Student: A lysine stands beside a patch of leucines and a methionine on our target, an HPt domain-containing protein from Alteromonadaceae. The binder is a nanobody, numbered sequentially rather than by an antibody scheme.

The target is: MVLDKQEALDRLGGNIDLLKMLVTKFVGDYQAIPQDINQFLAAGNTEEALRYVHSIKGAAANLGMHDLMQSAKVCEDNIRANNSLTDSEISELDNAYQAVVSASQQL

The starting binder is: QVQLVESGGGVVQTGDSLMLSCTVSGHTLSFLVMGWFRQTPRKQREFVAAIDVSDGSTIYGNSVKGRFTVSRDNAKNMVYLRMNSLKPEDTAVYFCAVVPRVPSEEYGYKWYFYWGQGTQVTVSS

Co-folded model of the target and the binder:
């Protein structure tokens, strides 16, 4: 599920304007996923890269963005295991994010 | 760790006003949103009001729009709920809530809203 509107609304006490506000803030915060992750990893900041994907996972879970949450979990697990991510893993995360951006425009 | 302490609840009469306060303490984290929810024994937690920390814009639940005002004090890390024209149906436990900008293990993996313990508001006929 790219964006489960009803699940997110249920968690927000039923208010669509609050959902729109939070989704807008989320989309704005993560508009440069490949650039941000590559910058952290190139600098050897594995802990920052981990914190970054963990934050995406947590926010996505709370906003009903299940596909993005799952992609962020994969990235989180792979950073823990390998101290890095492949270009394919980063691209899959960004694709899931872009799907959320598209879905958010129909709120 | 973020801590939220509500105050200002009590028993009032229909038509009265009341102001709730919430002190937010802990680390120097930035917040996205601060606000209020309420809970009655038979209903799901209801959204009351929220304020966007970045621009000060506000959102209200339909049942309180026009009667309640949410505000904050940046210098004191406080959020307020002014409740006017109170009705018996406003009787509930009111919870202060915040959304931090970045989730962390300190706030749990489900950081959507960090909640206080609540303060009781009872509106008599």

How do they meet?

Tutor: That lysine, target K25, pairs with binder D52. Binder F37, F47 and I59 cover the patch around target L12, L18 and M21, while R101 in CDR3 pairs with target D29. All structures and binding changes here are computed predictions, not observations. Each candidate makes swaps in the parent, the best binder so far.

Student: Could D52Y+S57T boost binding?

Tutor: No, predicted binding falls sharply. In CDR2, D52 lies against target M21 and forms the K25 salt bridge, while S57 only grazes M21. The candidate has no reliable placement, but losing that charge is a plausible cause.

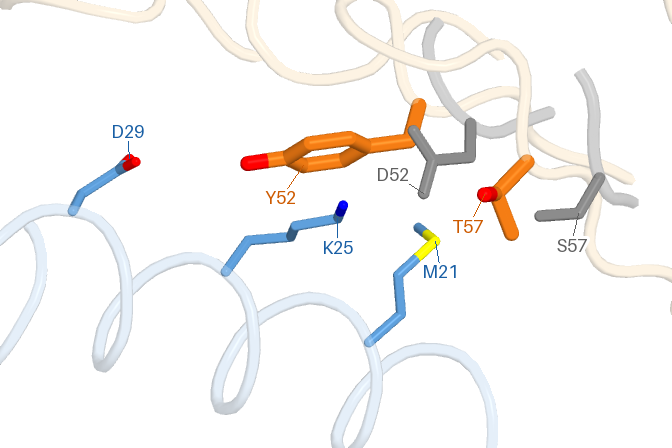
D52Y+S57T near target M21, K25 and D29, with old side chains gray, new ones orange and target residues blue. Only one of the repeated predictions is pictured each time, with dashes for its possible hydrogen bonds; the text goes by what most predictions agree on, which may be fewer bonds.

Student: Does Y112S improve affinity?

Tutor: No, predicted affinity is steady, so the parent stays. Y112 in CDR3 rests on target L12, L22 and N62, whereas serine just brushes N62. The ring seems dispensable in this pose.

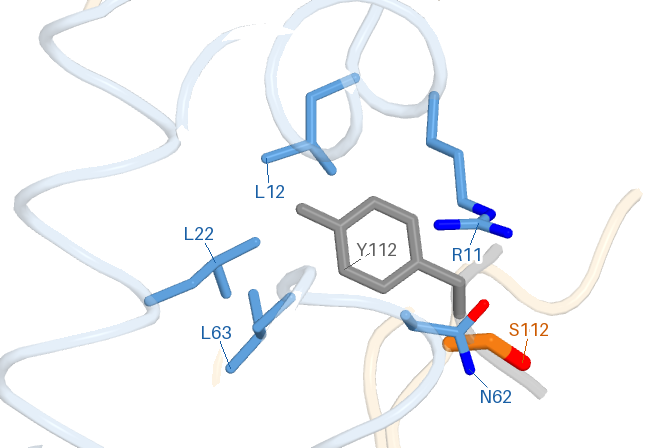
Y112S near target L12, L22 and N62.

Student: Tell me what A50W+W111S does to affinity.

Tutor: It lowers predicted affinity greatly, leaving no trustworthy pose. A50 in CDR2 skims target L18, and W111 in CDR3 covers target G58 and A59. Crowding at the first position or lost packing at the second could be responsible.

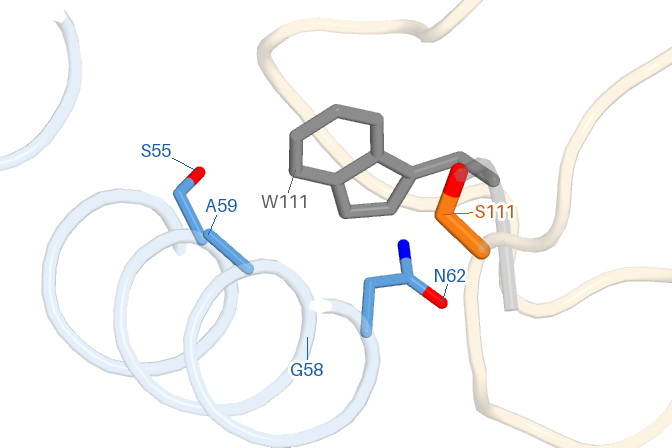
W111S near target S55, G58 and A59.

Student: Up, down, or flat: binding after I59N?

Tutor: Far down, by prediction. I59 in CDR2 sits against target D17, L18 and M21. The candidate cannot be placed reliably, but polar asparagine probably suits this largely greasy surface poorly.

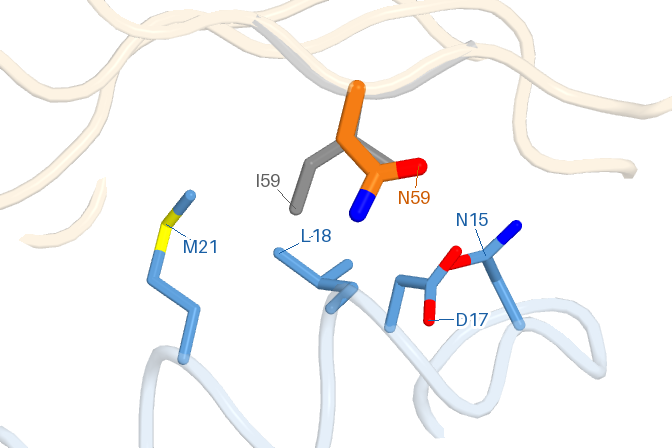
I59N laid onto the parent's pose, near target D17, L18 and M21.

Student: Does A50S+I59L make the association less stable?

Tutor: Yes, it is predicted to be less stable, with an uncertain pose. Both original residues adjoin target L18. Leucine keeps the hydrophobicity, so its different branching or serine's added polarity may be the trouble.

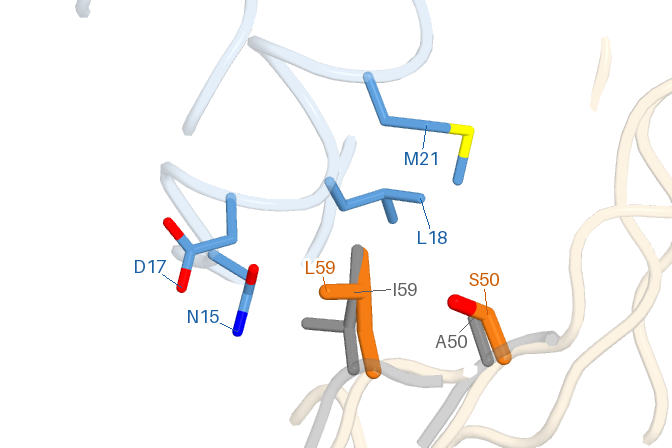
A50S+I59L near target D17, L18 and M21.

Student: Does E106N+K110L hold the target more firmly than the parent does?

Tutor: Yes, more firmly in the model, and it becomes the parent. In CDR3, E106 has no lasting contact, while asparagine grazes target F40. K110 brushes target N62, while leucine brushes R51 and S55 instead. Removing a positive charge near that arginine may help, though neither swap is isolated. Binder Y109 also gains a backbone hydrogen bond to target S55, and binder Y112 leaves target N62.

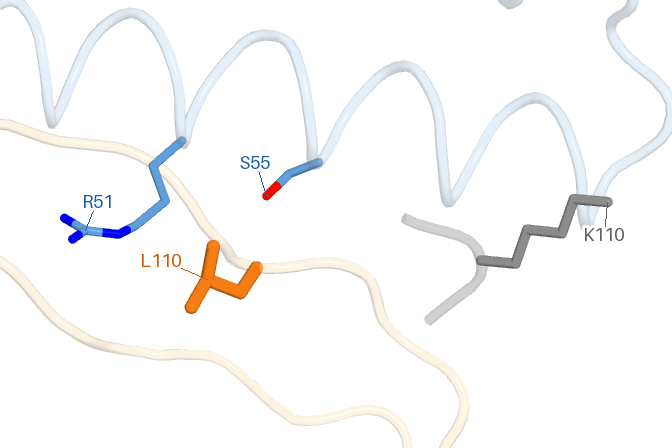
K110L near target R51 and S55, with the old binder laid onto the new pose.

Student: Could I59Y+N106I+W111V strengthen binding?

Tutor: No, it likely weakens binding greatly, and no dependable pose emerges. In this parent, W111 nestles among target K25, F26, Y30 and A59 and hydrogen-bonds to D29, which valine could hardly reproduce. But I59, on target D17 and M21, and N106, near target F40, change too, so the cause is unresolved.

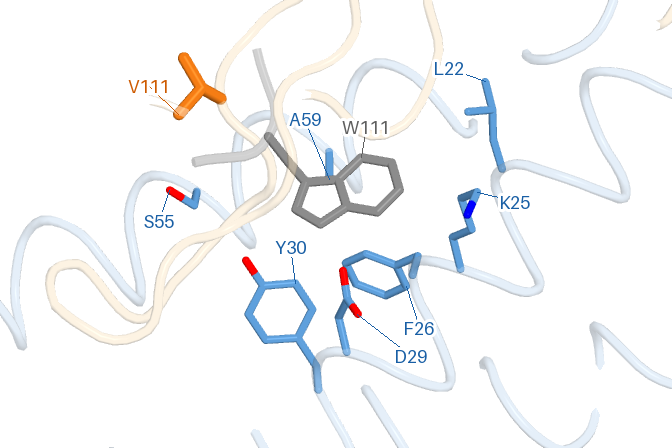
W111V laid onto the parent's pose, near target F26, D29, Y30 and A59.

Student: Is affinity improved by Y109H+Y112E+F113A?

Tutor: No, computed affinity drops steeply. The parent's Y109 makes backbone hydrogen bonds to target Y30 and S55, its Y112 bonds to target H54, and its F113 covers target L12, L22 and N62. The new pose is uncertain, but losing so much aromatic surface may undo the loop's fit.

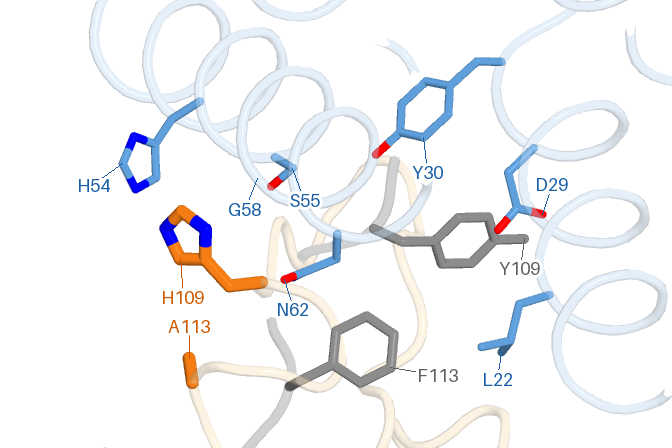
Y109H+F113A laid onto the parent's pose, near target L22, Y30, S55 and N62.

Student: What does Y112H+F113T do to affinity?

Tutor: It lowers the predicted affinity. Histidine gives up target H54, and threonine gives up target L12, L22 and N62. The binder shifts, and its F47 loses a backbone hydrogen bond with target G13. Since Y112S is tolerated in the earlier pose, I suspect the lost phenylalanine.

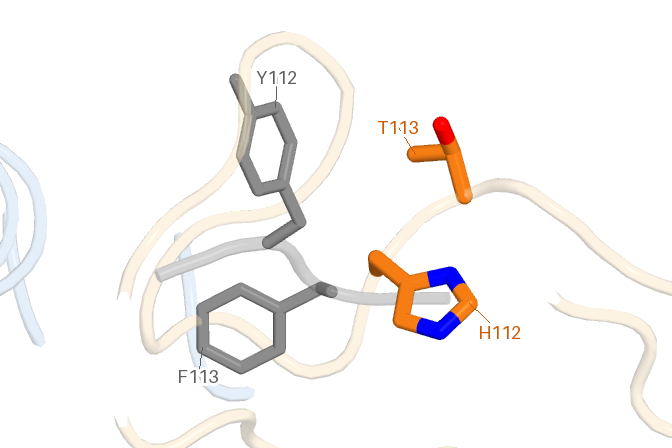
Y112H+F113T, with the old binder laid onto the new pose.

Student: Is binding up, down, or flat after S104T?

Tutor: Up, in the prediction, making this the parent. S104 in CDR3 has no stable partner, whereas threonine leans on target F40, plausibly through its extra methyl group. The pose shifts: binder R45 bonds to the backbone of target R11, binder E105 bonds to target N45, and binder L110 meets target Y52. Binder V33 and D52 lose some packing.

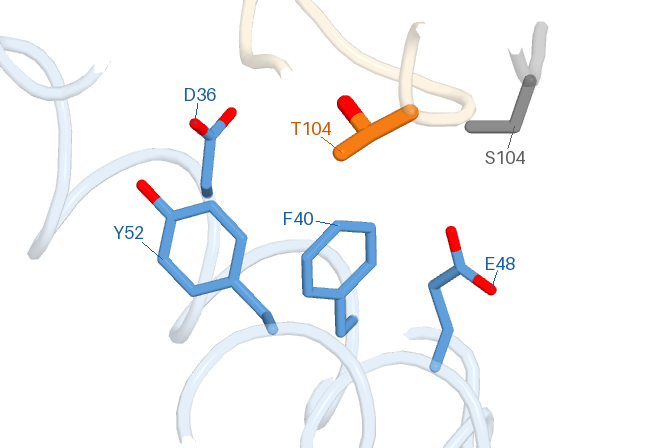
S104T near target D36, F40, E48 and Y52.

Student: Does E105P+Y109K destabilize the association?

Tutor: Yes, modelled stability falls. Proline loses the hydrogen bond to target N45, and lysine loses tyrosine's packing on target D29 and backbone bond to Y30. Binder T104 and N106 also leave target F40 as the pose moves, perhaps because proline constrains the loop.

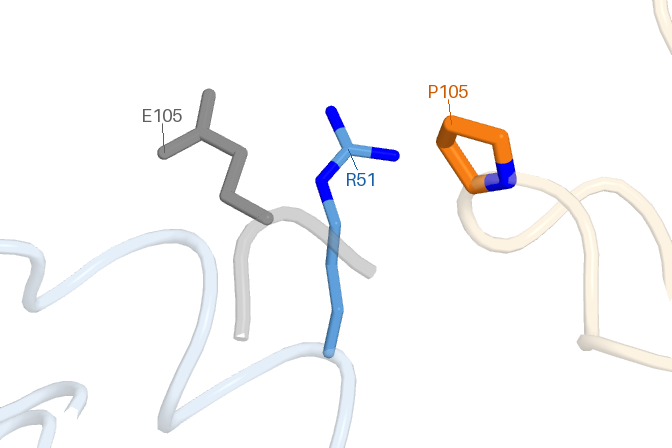
E105P near target R51, with the old binder laid onto the new pose.

Student: I'm curious whether N106G+Y109K leaves the target more firmly bound.

Tutor: No, less firmly, the model predicts. Glycine drops the contact with target F40, and lysine leaves target D29 and Y30 to skim H54 and S55. Binder T104, E105 and L110 lose contacts too, suggesting a wider disturbance of CDR3.

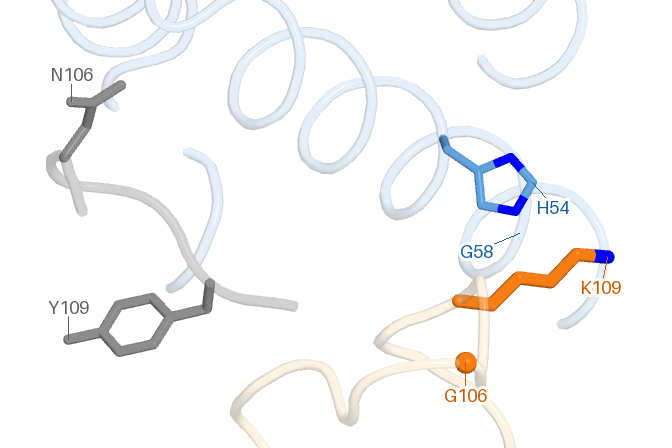
N106G+Y109K near target H54 and G58, with the old binder laid onto the new pose.

Student: Could Y107G+Y109K boost binding?

Tutor: No, binding is expected to stay level, and the parent remains. Neither residue at binder position 107 holds the target. Here K109 keeps the packing on target D29 and the backbone bond to Y30, so lysine apparently can stand in for tyrosine.

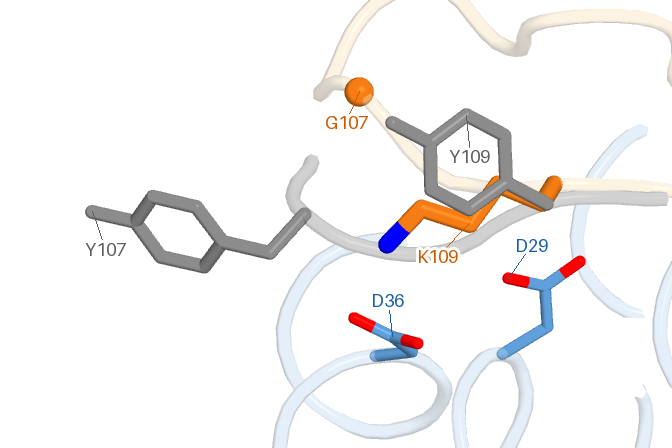
Y107G+Y109K near target D29 and D36.

Student: Does S57T+E105P+Y109K improve affinity?

Tutor: No, predicted affinity drops. Threonine gains only a glancing touch on target M21, proline trades the bond to target N45 for a brush with F40, and lysine disengages from target D29 and Y30. Binder T104 again leaves target F40, consistent with proline unsettling the loop.

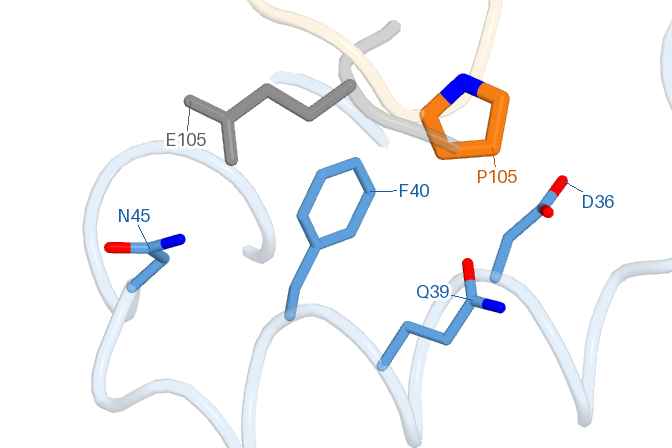
E105P near target Q39, F40 and N45.

Student: Tell me how R101K+Y109K affects affinity.

Tutor: It lowers computed affinity. K101 keeps the salt bridge to target D29, and K109 keeps the backbone bond to target Y30, but both lose their packing against that aspartate. Binder T104 also leaves target F40. Charge alone may not replace arginine's broad, flat end.

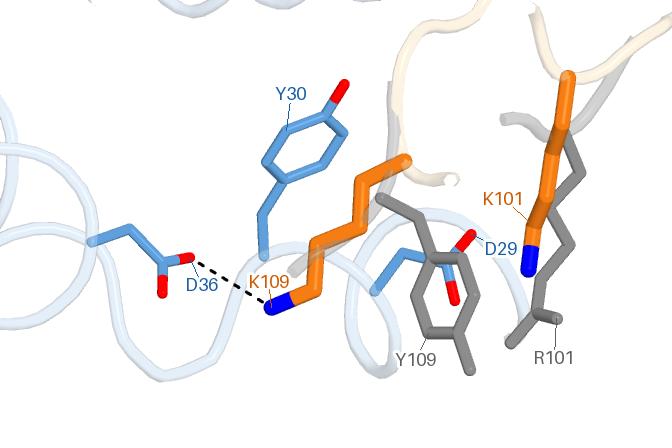
R101K+Y109K near target D29, Y30 and D36.

Student: Up, down, or flat after L32P+Y109F?

Tutor: Predicted binding goes far down. L32 in CDR1 rests against target K25, and proline loses that contact. Phenylalanine retains the backbone bond to target Y30 but not the packing on D29. Proline may also distort CDR1, though the swaps cannot be separated.

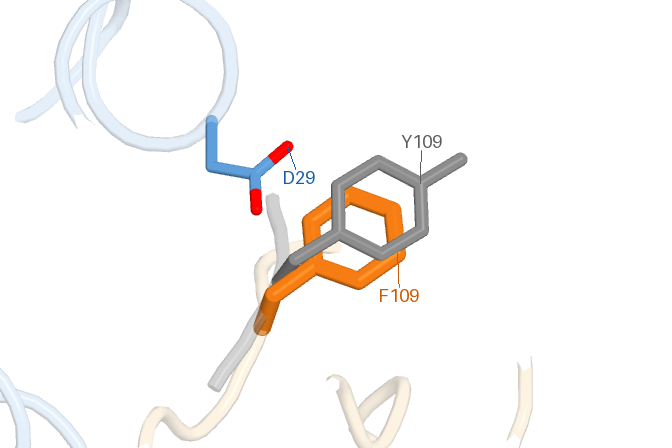
Y109F near target D29.

Student: Does D52E+S54H+N106G make the complex less stable?

Tutor: No, it is predicted to be more stable, and becomes the parent. E52 keeps the salt bridge to target K25 and adds packing on M21 and K25, while binder H54 loses serine's hydrogen bond to that lysine. G106 only grazes target F40, where asparagine sits snugly, but backbone hydrogen bonds appear from binder E105 to target Q39 and from binder Y107 and G108 to target D36. Glutamate's reach, glycine's flexibility or both may help.

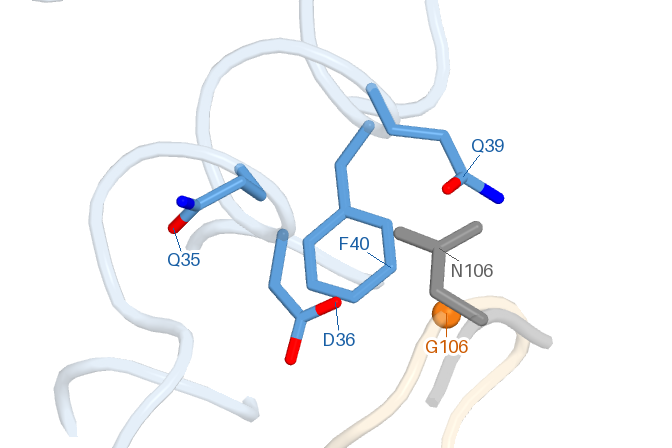
N106G near target D36, Q39 and F40.

Student: Is the target held more firmly with G106N+Y107G+Y109K?

Tutor: No, less firmly in the model. Asparagine bonds to target D36 and Q39 and lies against F40, yet binder positions 107 and 109 lose their backbone bonds to target D36 and Y30, respectively. Binder E105 loses those to target Q39 and E48. The side-chain gains apparently cannot compensate.

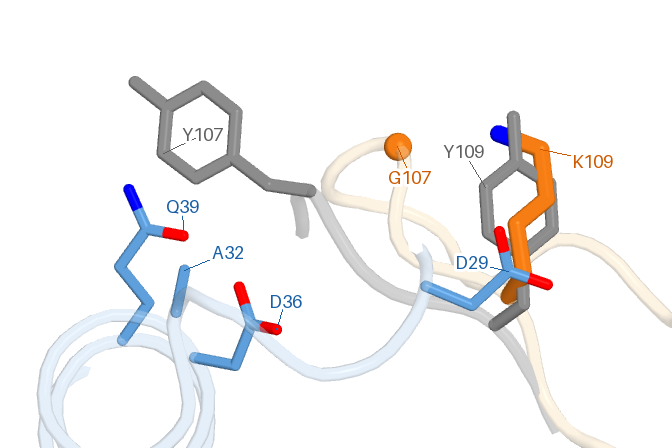
Y107G+Y109K near target D29, A32, D36 and Q39.

Student: Could P100A+Y109K boost binding?

Tutor: Yes, predicted binding rises, and both swaps are kept. Neither proline nor alanine at CDR3 position 100 holds the target, and lysine preserves the contacts with target D29 and Y30. Binder Y107 gains hydrogen bonds to target Q31 and the G28 backbone, though binder E105 loses target N45. The swapped residues' contacts don't explain the gain; removing proline may let the loop settle differently.

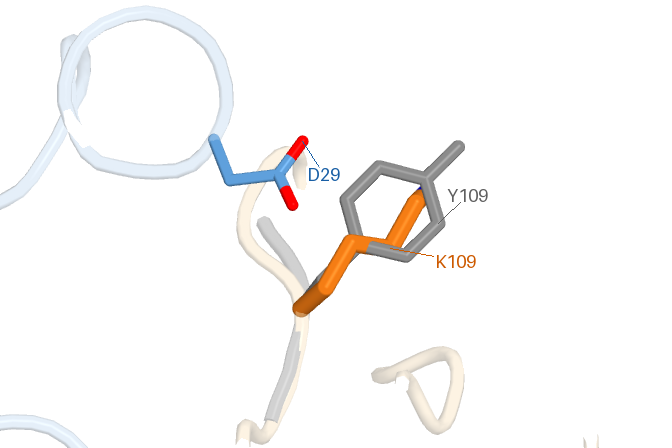
Y109K near target D29.

Student: Which design comes out best overall?

Tutor: That candidate, with a confidently modelled interface and predicted binding far better than the start's. It carries D52E+S54H+P100A+S104T+E106G+Y109K+K110L.

Its sequence is: QVQLVESGGGVVQTGDSLMLSCTVSGHTLSFLVMGWFRQTPRKQREFVAAIEVHDGSTIYGNSVKGRFTVSRDNAKNMVYLRMNSLKPEDTAVYFCAVVARVPTEGYGKLWYFYWGQGTQVTVSS

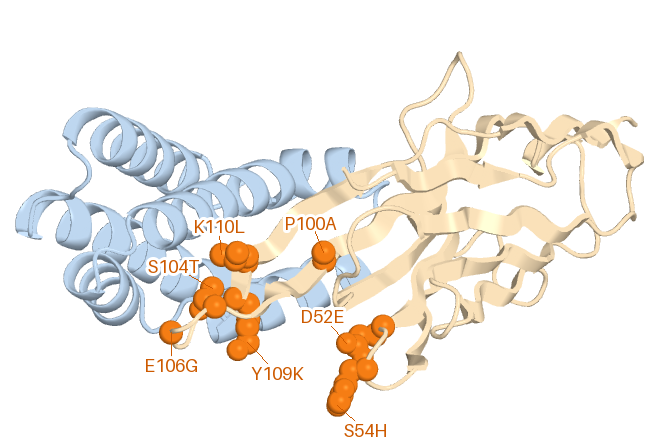
The final complex, with the target pale blue, the binder pale orange and side chains that differ from the start as orange spheres.

Student: So what does this target want from a binder?

Tutor: The predictions favor hydrophobic cover around target L12 and L18, supplied by binder F37, F47 and I59. They favor matched charges nearby: an acid at binder 52 for target K25, with binder L32 alongside, and arginine at binder 101 for target D29.

In CDR3, they favor large aromatics, with W111 among target L22, F26, Y30 and A59, and F113 against target A59, N62 and L63. Threonine at binder 104 suits target F40, and leucine at binder 110 fits against target R51 and Y52. The loop's backbone bonds to target Y30, D36 and Q39 also seem valuable. Small residues at binder 100 and 106 may help it fit, though neither is tested alone, and lysine at 109 appears to depend on its companions.

The clearest thing to avoid is polar asparagine at binder 59. From combined swaps, the predictions also caution against proline at 32 or 105, bulk at 50, losing the acid at 52, and shrinking W111 or F113.